User: The target is a bacterial antibiotic biosynthesis monooxygenase: MAELSNVAYFTAKPGRSKKLGDELLRLVAPSRKEAGCLRYEIHQSNDVPDVWMVLENWRYASDFKLHMSTDYVRAFMVKVPDLCVEDVEICGYRQRSPQA

The starting nanobody, numbered sequentially along its chain, is: QVQLVESGGGLVQAGGSLRLSCAVSGRPVSKYSMGWFRQAPGKEREFVAGIERFLGTTYVADSAKGRFTISRDNAKNSVYLQMDSLKPEDTALYYCAARRFSGYEEGREPSDYDYWGQGTQVTVSS

Backbone model:
């Protein structure tokens, strides 16, 4: 089903975790409207609340590139230096288990 | 800690070609937007070529357009500068650089970059 599964990690600066979470949540609705988006979920770490994770499934890798080129993702990424201790870490995977 | 080590410099005749390599260690190269800069004796460090992290978009200085090509190989954790049709004015110390935060905008100034290699010398004889 999905050609690409991404796990993206953001680590908030001290005191910026709530704002980072709010900004990440604003990505959900527009991301899920993209035809190639099969999953888009925002998670906050239980152990380290400054750490946030985005779980993404894309139909094709080219759909992720389209996502990254959208104005709303670009606008969010402009805020990352103010919100995060480092740039996003994105790890790409291929699902090997059958679709549930 | 990310480290950048350039190699592939040397002496070449005008009209010749060289391929510079930038080995990235400590962190994946895919985490960074990358650039090449150069500095000739008595001159300021100047932009040569860059590659944007997320989309892989490349851009080059006007002086290098049509002659130099930047590329990235994530499997080898490296960035390259292919330099063709070399001229004596290309003689310089060439630096690889990385941006700590990747915007989508082009990074054409040394101040846009946070991590630097030690450089590799390119000398183009006439």
């Amino acid at each position: 089903m999905a050609e690409l599964s991404n796990v993206a990690y953001f680590t908030a600066k001290p005191g910026r975790s709530k704002k980072l979470g709010d900004e990440l949540l604003r990505l959900v609705a527009p991301s899920r409207k993209e035809a190639g988006c099969l999953r888009y979920e925002i998670h906050q770490s239980n152990d380290v609340p400054d750490v946030w994770m985005v779980l993404e499934n894309w139909r094709y890798a080219s759909d992720f590139k389209l996502h990254m080129s959208t104005d709303y993702v670009r606008a969010f990424m402009v805020k990352v230096p103010d919100l995060c201790v480092e740039d996003v870490e994105i790890c790409g995977y291929r699902q090997r288990s059958p679709q549930a | 800690q990310v480290q950048l080590v350039e190699s592939g410099g040397g002496l070449v005749q005008a009209g010749g070609s060289l391929r510079l390599s930038c080995a990235v260690s400590g962190r994946p190269v895919s985490k960074y937007s990358m650039g090449w800069f150069r500095q000739a004796p008595g001159k300021e460090r100047e932009f040569v070529a860059g590659i944007e992290r997320f989309l892989g978009t490349t851009y080059v200085a006007d002086s290098a357009k049509g002659r130099f090509t930047i590329s990235r190989d994530n499997a080898k954790n490296s960035v390259y500068l292919q330099m063709d049709s070399l001229k004596p004015e290309d003689t310089a110390l060439y630096y690889c650089a990385a941006r700590r935060f990747s915007g989508y905008e082009e990074g054409r100034e040394p101040s846009d970059y946070d991590y630097w290699g030690q450089g590799t010398q390119v000398t183009v004889s006439s």

Advisor: Every structure and effect described here comes from computational prediction, not measurement.

User: Good or bad for binding: G107->A in the binder?

Advisor: Good, by prediction, so it becomes the running best. Neither residue at this CDR3 position makes steady contact with the target, and binder F54 loses its contact with target I90, so the contacts don't explain the gain.

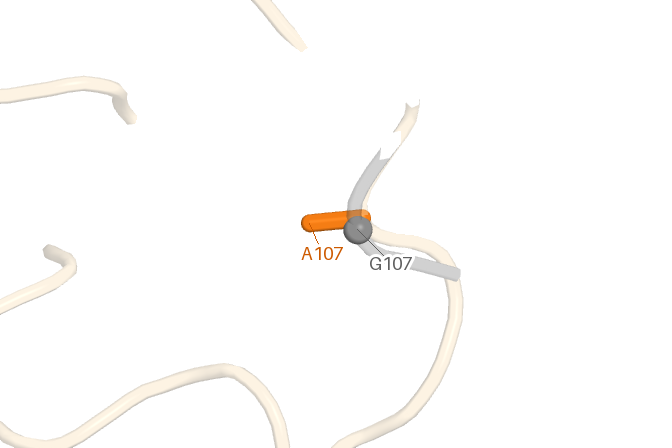
G107->A, with the old side chain gray and the new one orange; target residues, blue in close-ups, are too distant to appear here. In every panel, a dashed line is a polar contact in that particular model; the discussion ignores those that don't recur across predictions.

User: Does F101->H make the nanobody a weaker binder?

Advisor: Yes, it is predicted to be far weaker. In CDR3, F101 lies against target V80, P81, V85, E86 and D87. The smaller, more polar histidine reaches only P81 and E86, probably covering this patch poorly. Binder K31 and R100 also lose their bonds to the target.

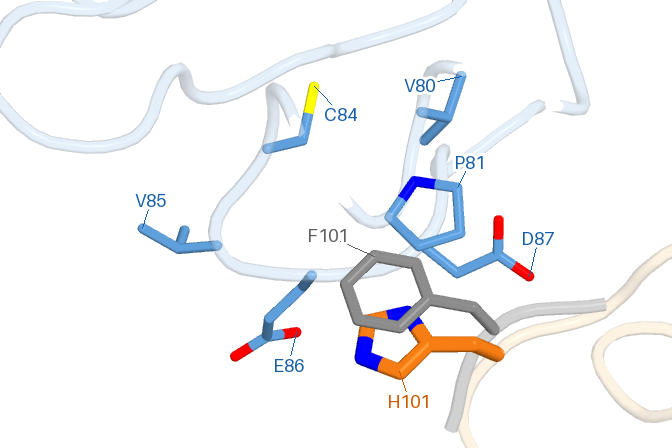
F101->H beside target V80, P81 and C84 through D87.

User: Is the nanobody a worse binder after F54->M than the running best is?

Advisor: Yes, modelled binding is much worse. In CDR2, F54 touches target M68 and V88. Methionine keeps M68 but trades V88 for M77, and its flexible chain may brace this hydrophobic patch less well than a ring.

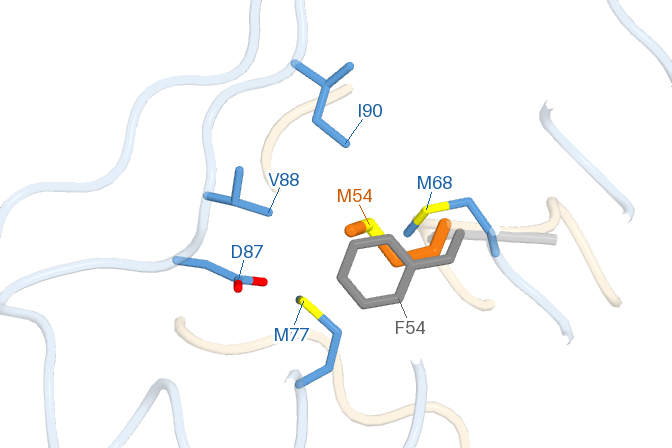
F54->M among target M68, M77, V88 and I90.

User: Does F54->L/F101->R leave binding unchanged?

Advisor: No, predicted binding drops sharply. Both aromatic rings are removed from their largely nonpolar target patches. The variant has no reliable placement, so its contacts are unknown, and this step cannot separate the two mutations' effects.

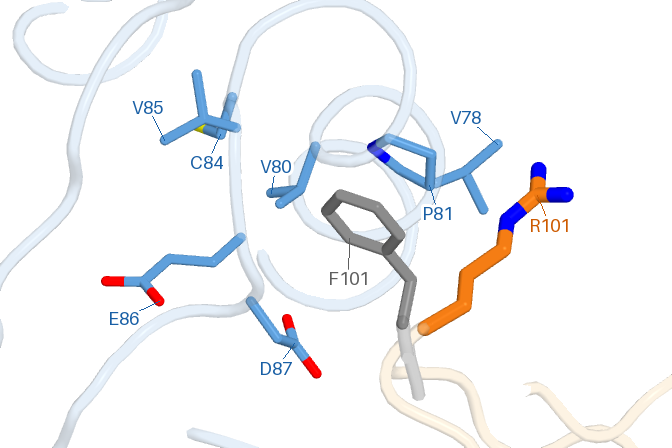
F101->R, overlaid on the earlier design's pose, near target V80, P81, E86 and D87.

User: Is the F54->Y/Y104->L variant worse at binding than the running best?

Advisor: No, it is predicted to be better, and both mutations carry forward. Y54 keeps target M68 and V88, adds M77 and I90, and hydrogen-bonds to D87 and the V88 backbone. Tyrosine plausibly suits a greasy patch with a polar edge.

In CDR3, L104 still touches target M68, R74 and M77, while a hydrogen bond from its backbone to R74 replaces Y104's bond to the M68 backbone. Binder K31 switches its salt bridge from target E86 to E89, which binder R53 also engages. Neither mutation can be credited alone.

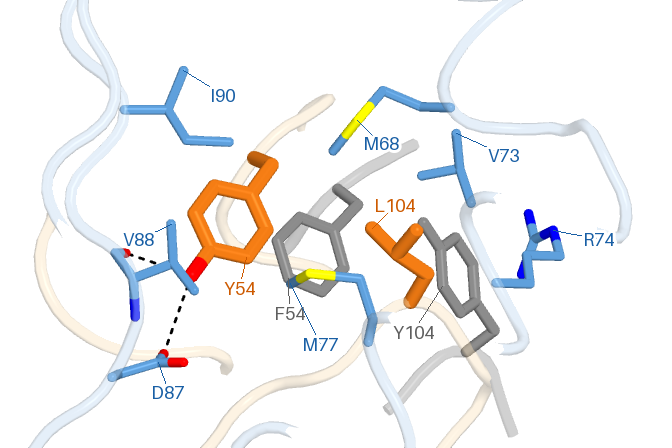
F54->Y/Y104->L with target M68, R74, M77, D87, V88 and I90.

User: Does E105->Q enhance binding to the target?

Advisor: Yes, it enhances predicted binding and joins the running best. This CDR3 residue gives up a salt bridge with target R74 and rests against V78. Binder R27 gains a salt bridge with target E86, while binder R53 and S102 each lose a bond to target D87. Shedding a negative charge may help near this acidic stretch.

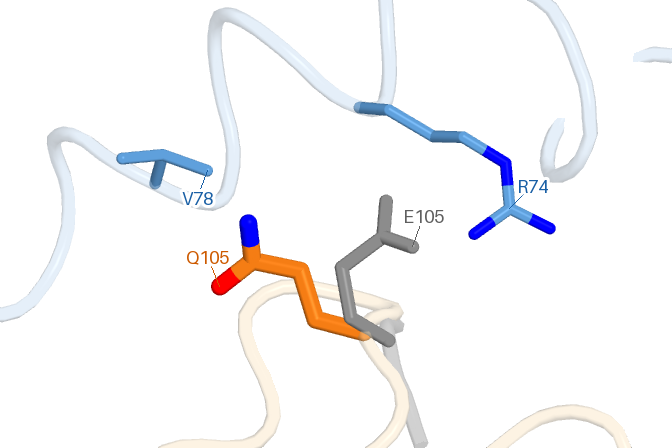
E105->Q beside target R74 and V78.

User: Good or bad for binding: Y54->W?

Advisor: Bad, according to the prediction. Tryptophan retains the hydrophobic contacts with target M68, M77, V88 and I90 but loses both hydrogen bonds. Its bulk may also be awkward here.

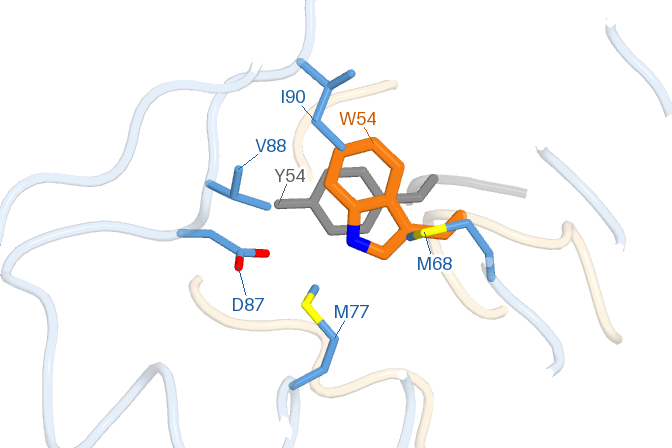
Y54->W among target M68, M77, D87, V88 and I90.

User: Does F101->I weaken the binder?

Advisor: Yes, expected binding is far weaker, with no dependable pose to inspect. Isoleucine is hydrophobic, but its branched shape may not replace a flat ring against target V80, P81, E86 and D87.

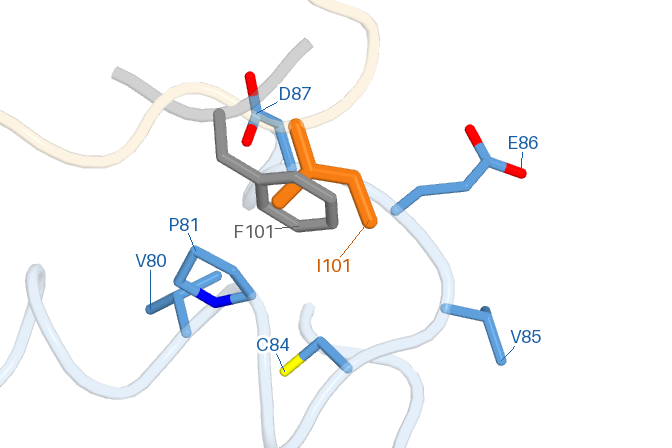
F101->I near target V80, P81, E86 and D87.

User: Does the nanobody bind worse after S102->G than the running best does?

Advisor: Yes, far worse in the prediction. This CDR3 position keeps its backbone hydrogen bond to target D87, so its own contacts don't explain the drop. Glycine may loosen the loop and shift the interface: binder Y54 loses its bond to the target V88 backbone, and binder R53 moves from target E89 to D87.

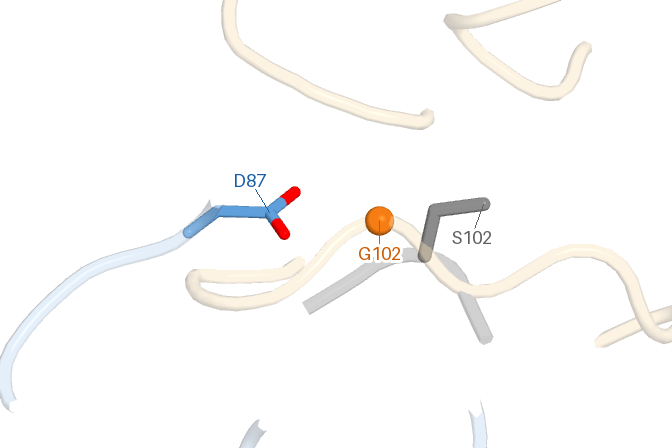
S102->G beside target D87.

User: Does L55->F leave binding unchanged?

Advisor: No, computed binding goes down. In CDR2, L55 sits against target K65 and M68. Phenylalanine also reaches target F64, but binder Y54 loses packing against target M68 and D87, suggesting that the larger ring disturbs its neighbour.

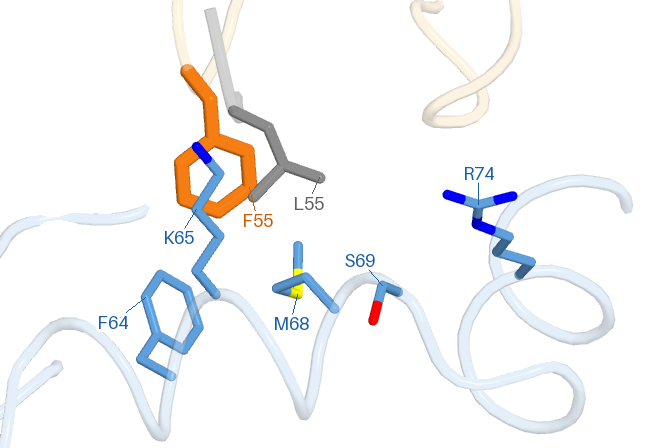
L55->F alongside target F64, K65 and M68.

User: Is the F101->L variant worse at binding than the running best?

Advisor: Yes, it is predicted to be much worse, and its position on the target is uncertain. As with isoleucine, hydrophobicity alone seems insufficient where the ring meets target V80 and P81.

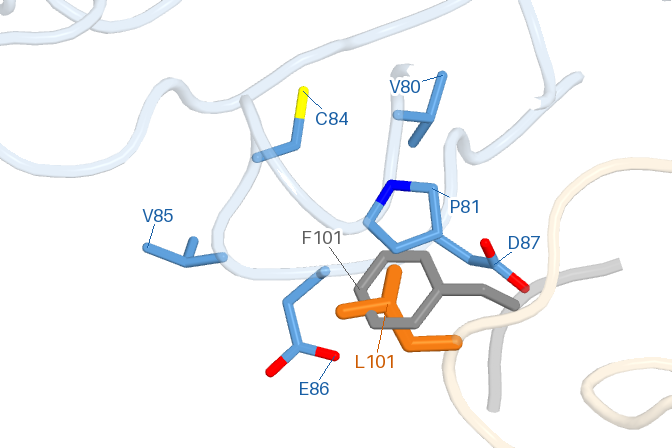
F101->L near target V80, P81, E86 and D87.

User: Does L104->I enhance binding?

Advisor: No, it reduces modelled binding. Isoleucine keeps target M68, R74 and M77 and adds V73, but the backbone hydrogen bond to R74 disappears, as does binder R27's salt bridge. Branching closer to the backbone may fit this target helix less well.

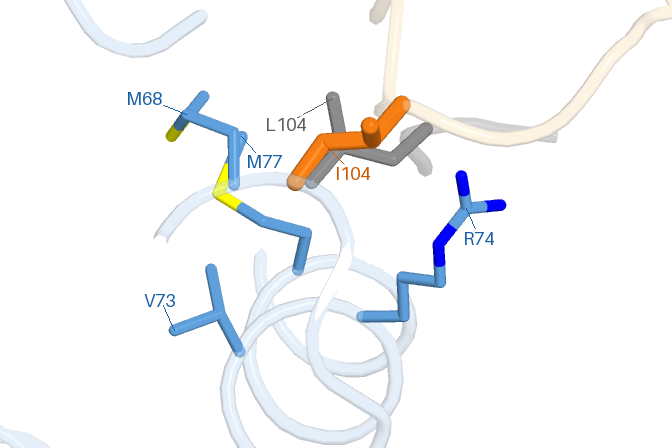
L104->I with target M68, V73, R74 and M77.

User: Good or bad for binding: L55->H?

Advisor: Very bad, by prediction, and the pose is too uncertain to give contacts. Polar histidine may be a poor partner for target M68 and the hydrocarbon stem of K65, both residues that leucine touches.

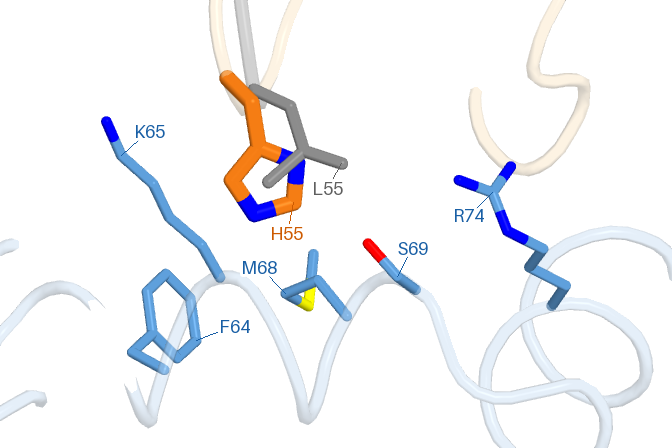
L55->H, overlaid on the earlier design's pose, near target F64, K65 and M68.

User: Does Y54->R make this a weaker binder?

Advisor: Yes, predicted binding is far weaker, and no trustworthy pose emerges. Although target D87 is nearby, placing a charge among M68, M77, V88 and I90, where tyrosine sits, is probably costly.

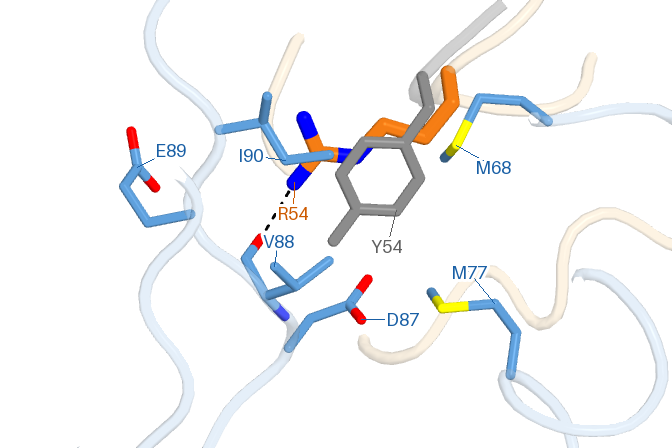
Y54->R among target M68, M77, D87, V88 and I90.

User: Is the nanobody a worse binder after R100->Y than the running best is?

Advisor: Yes, it is expected to bind worse. In CDR3, R100 hydrogen-bonds to the target V85 backbone. Tyrosine instead leans on target E86, which loses its salt bridge with binder R27. A positive side chain may better suit this acidic loop.

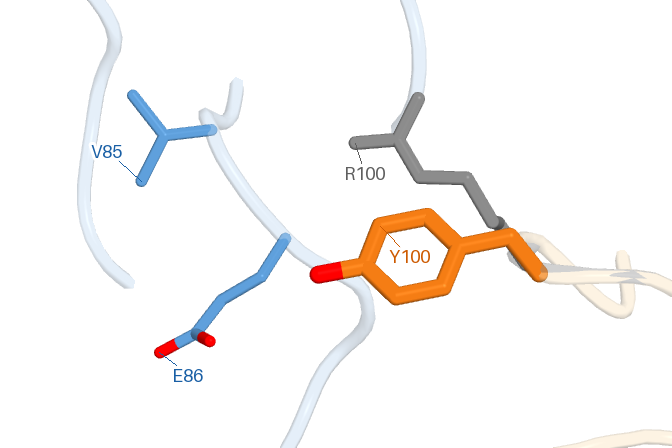
R100->Y beside target V85 and E86.

User: Does Y54->L leave binding unchanged?

Advisor: Yes, predicted binding is about the same, so Y54 stays. Leucine touches target M68, V88 and I90, giving up M77 and both hydrogen bonds, while binder R53 regains its salt bridge with target D87. Hydrophobic fit may therefore matter more here than those hydrogen bonds.

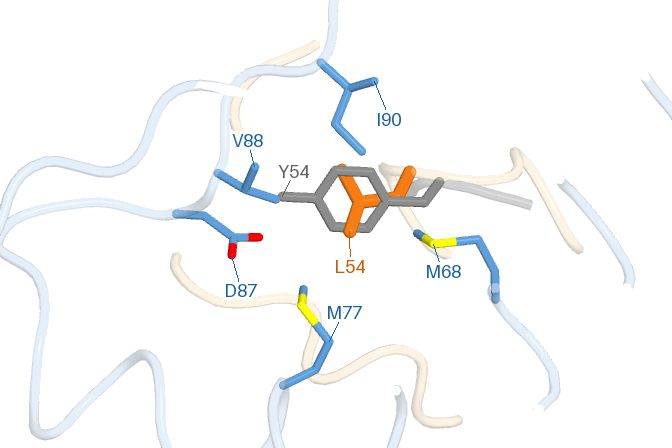
Y54->L among target M68, M77, D87, V88 and I90.

User: Which design is best overall, and what does this target want?

Advisor: The best carries F54->Y/Y104->L/E105->Q/G107->A: QVQLVESGGGLVQAGGSLRLSCAVSGRPVSKYSMGWFRQAPGKEREFVAGIERYLGTTYVADSAKGRFTISRDNAKNSVYLQMDSLKPEDTALYYCAARRFSGLQEAREPSDYDYWGQGTQVTVSS

It is predicted to bind far better than the start, with a confidently modelled interface.

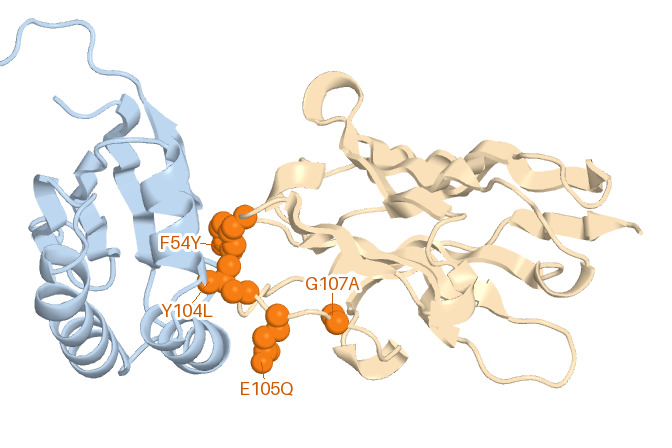
The final complex, with the target pale blue, the binder pale orange and side chains that differ from the start as orange spheres.

The predictions favor two hydrophobic anchors on the binder. Position 101 wants phenylalanine against target V80, P81 and the following loop. Position 54 takes tyrosine or, comparably, leucine against target M68, V88 and I90. Leucines at binder 55 and 104 add packing along the target's helices.

Around these, the favored binder has serine at 102, neutral glutamine at 105 and alanine at 107. Its positive R27, K31, R53 and R100 meet the target's acidic stretch from V85 to E89.

The predictions argue against histidine or aliphatic residues at binder 101; methionine, tryptophan or arginine at 54; phenylalanine or histidine at 55; tyrosine at 100; glycine at 102; and isoleucine at 104.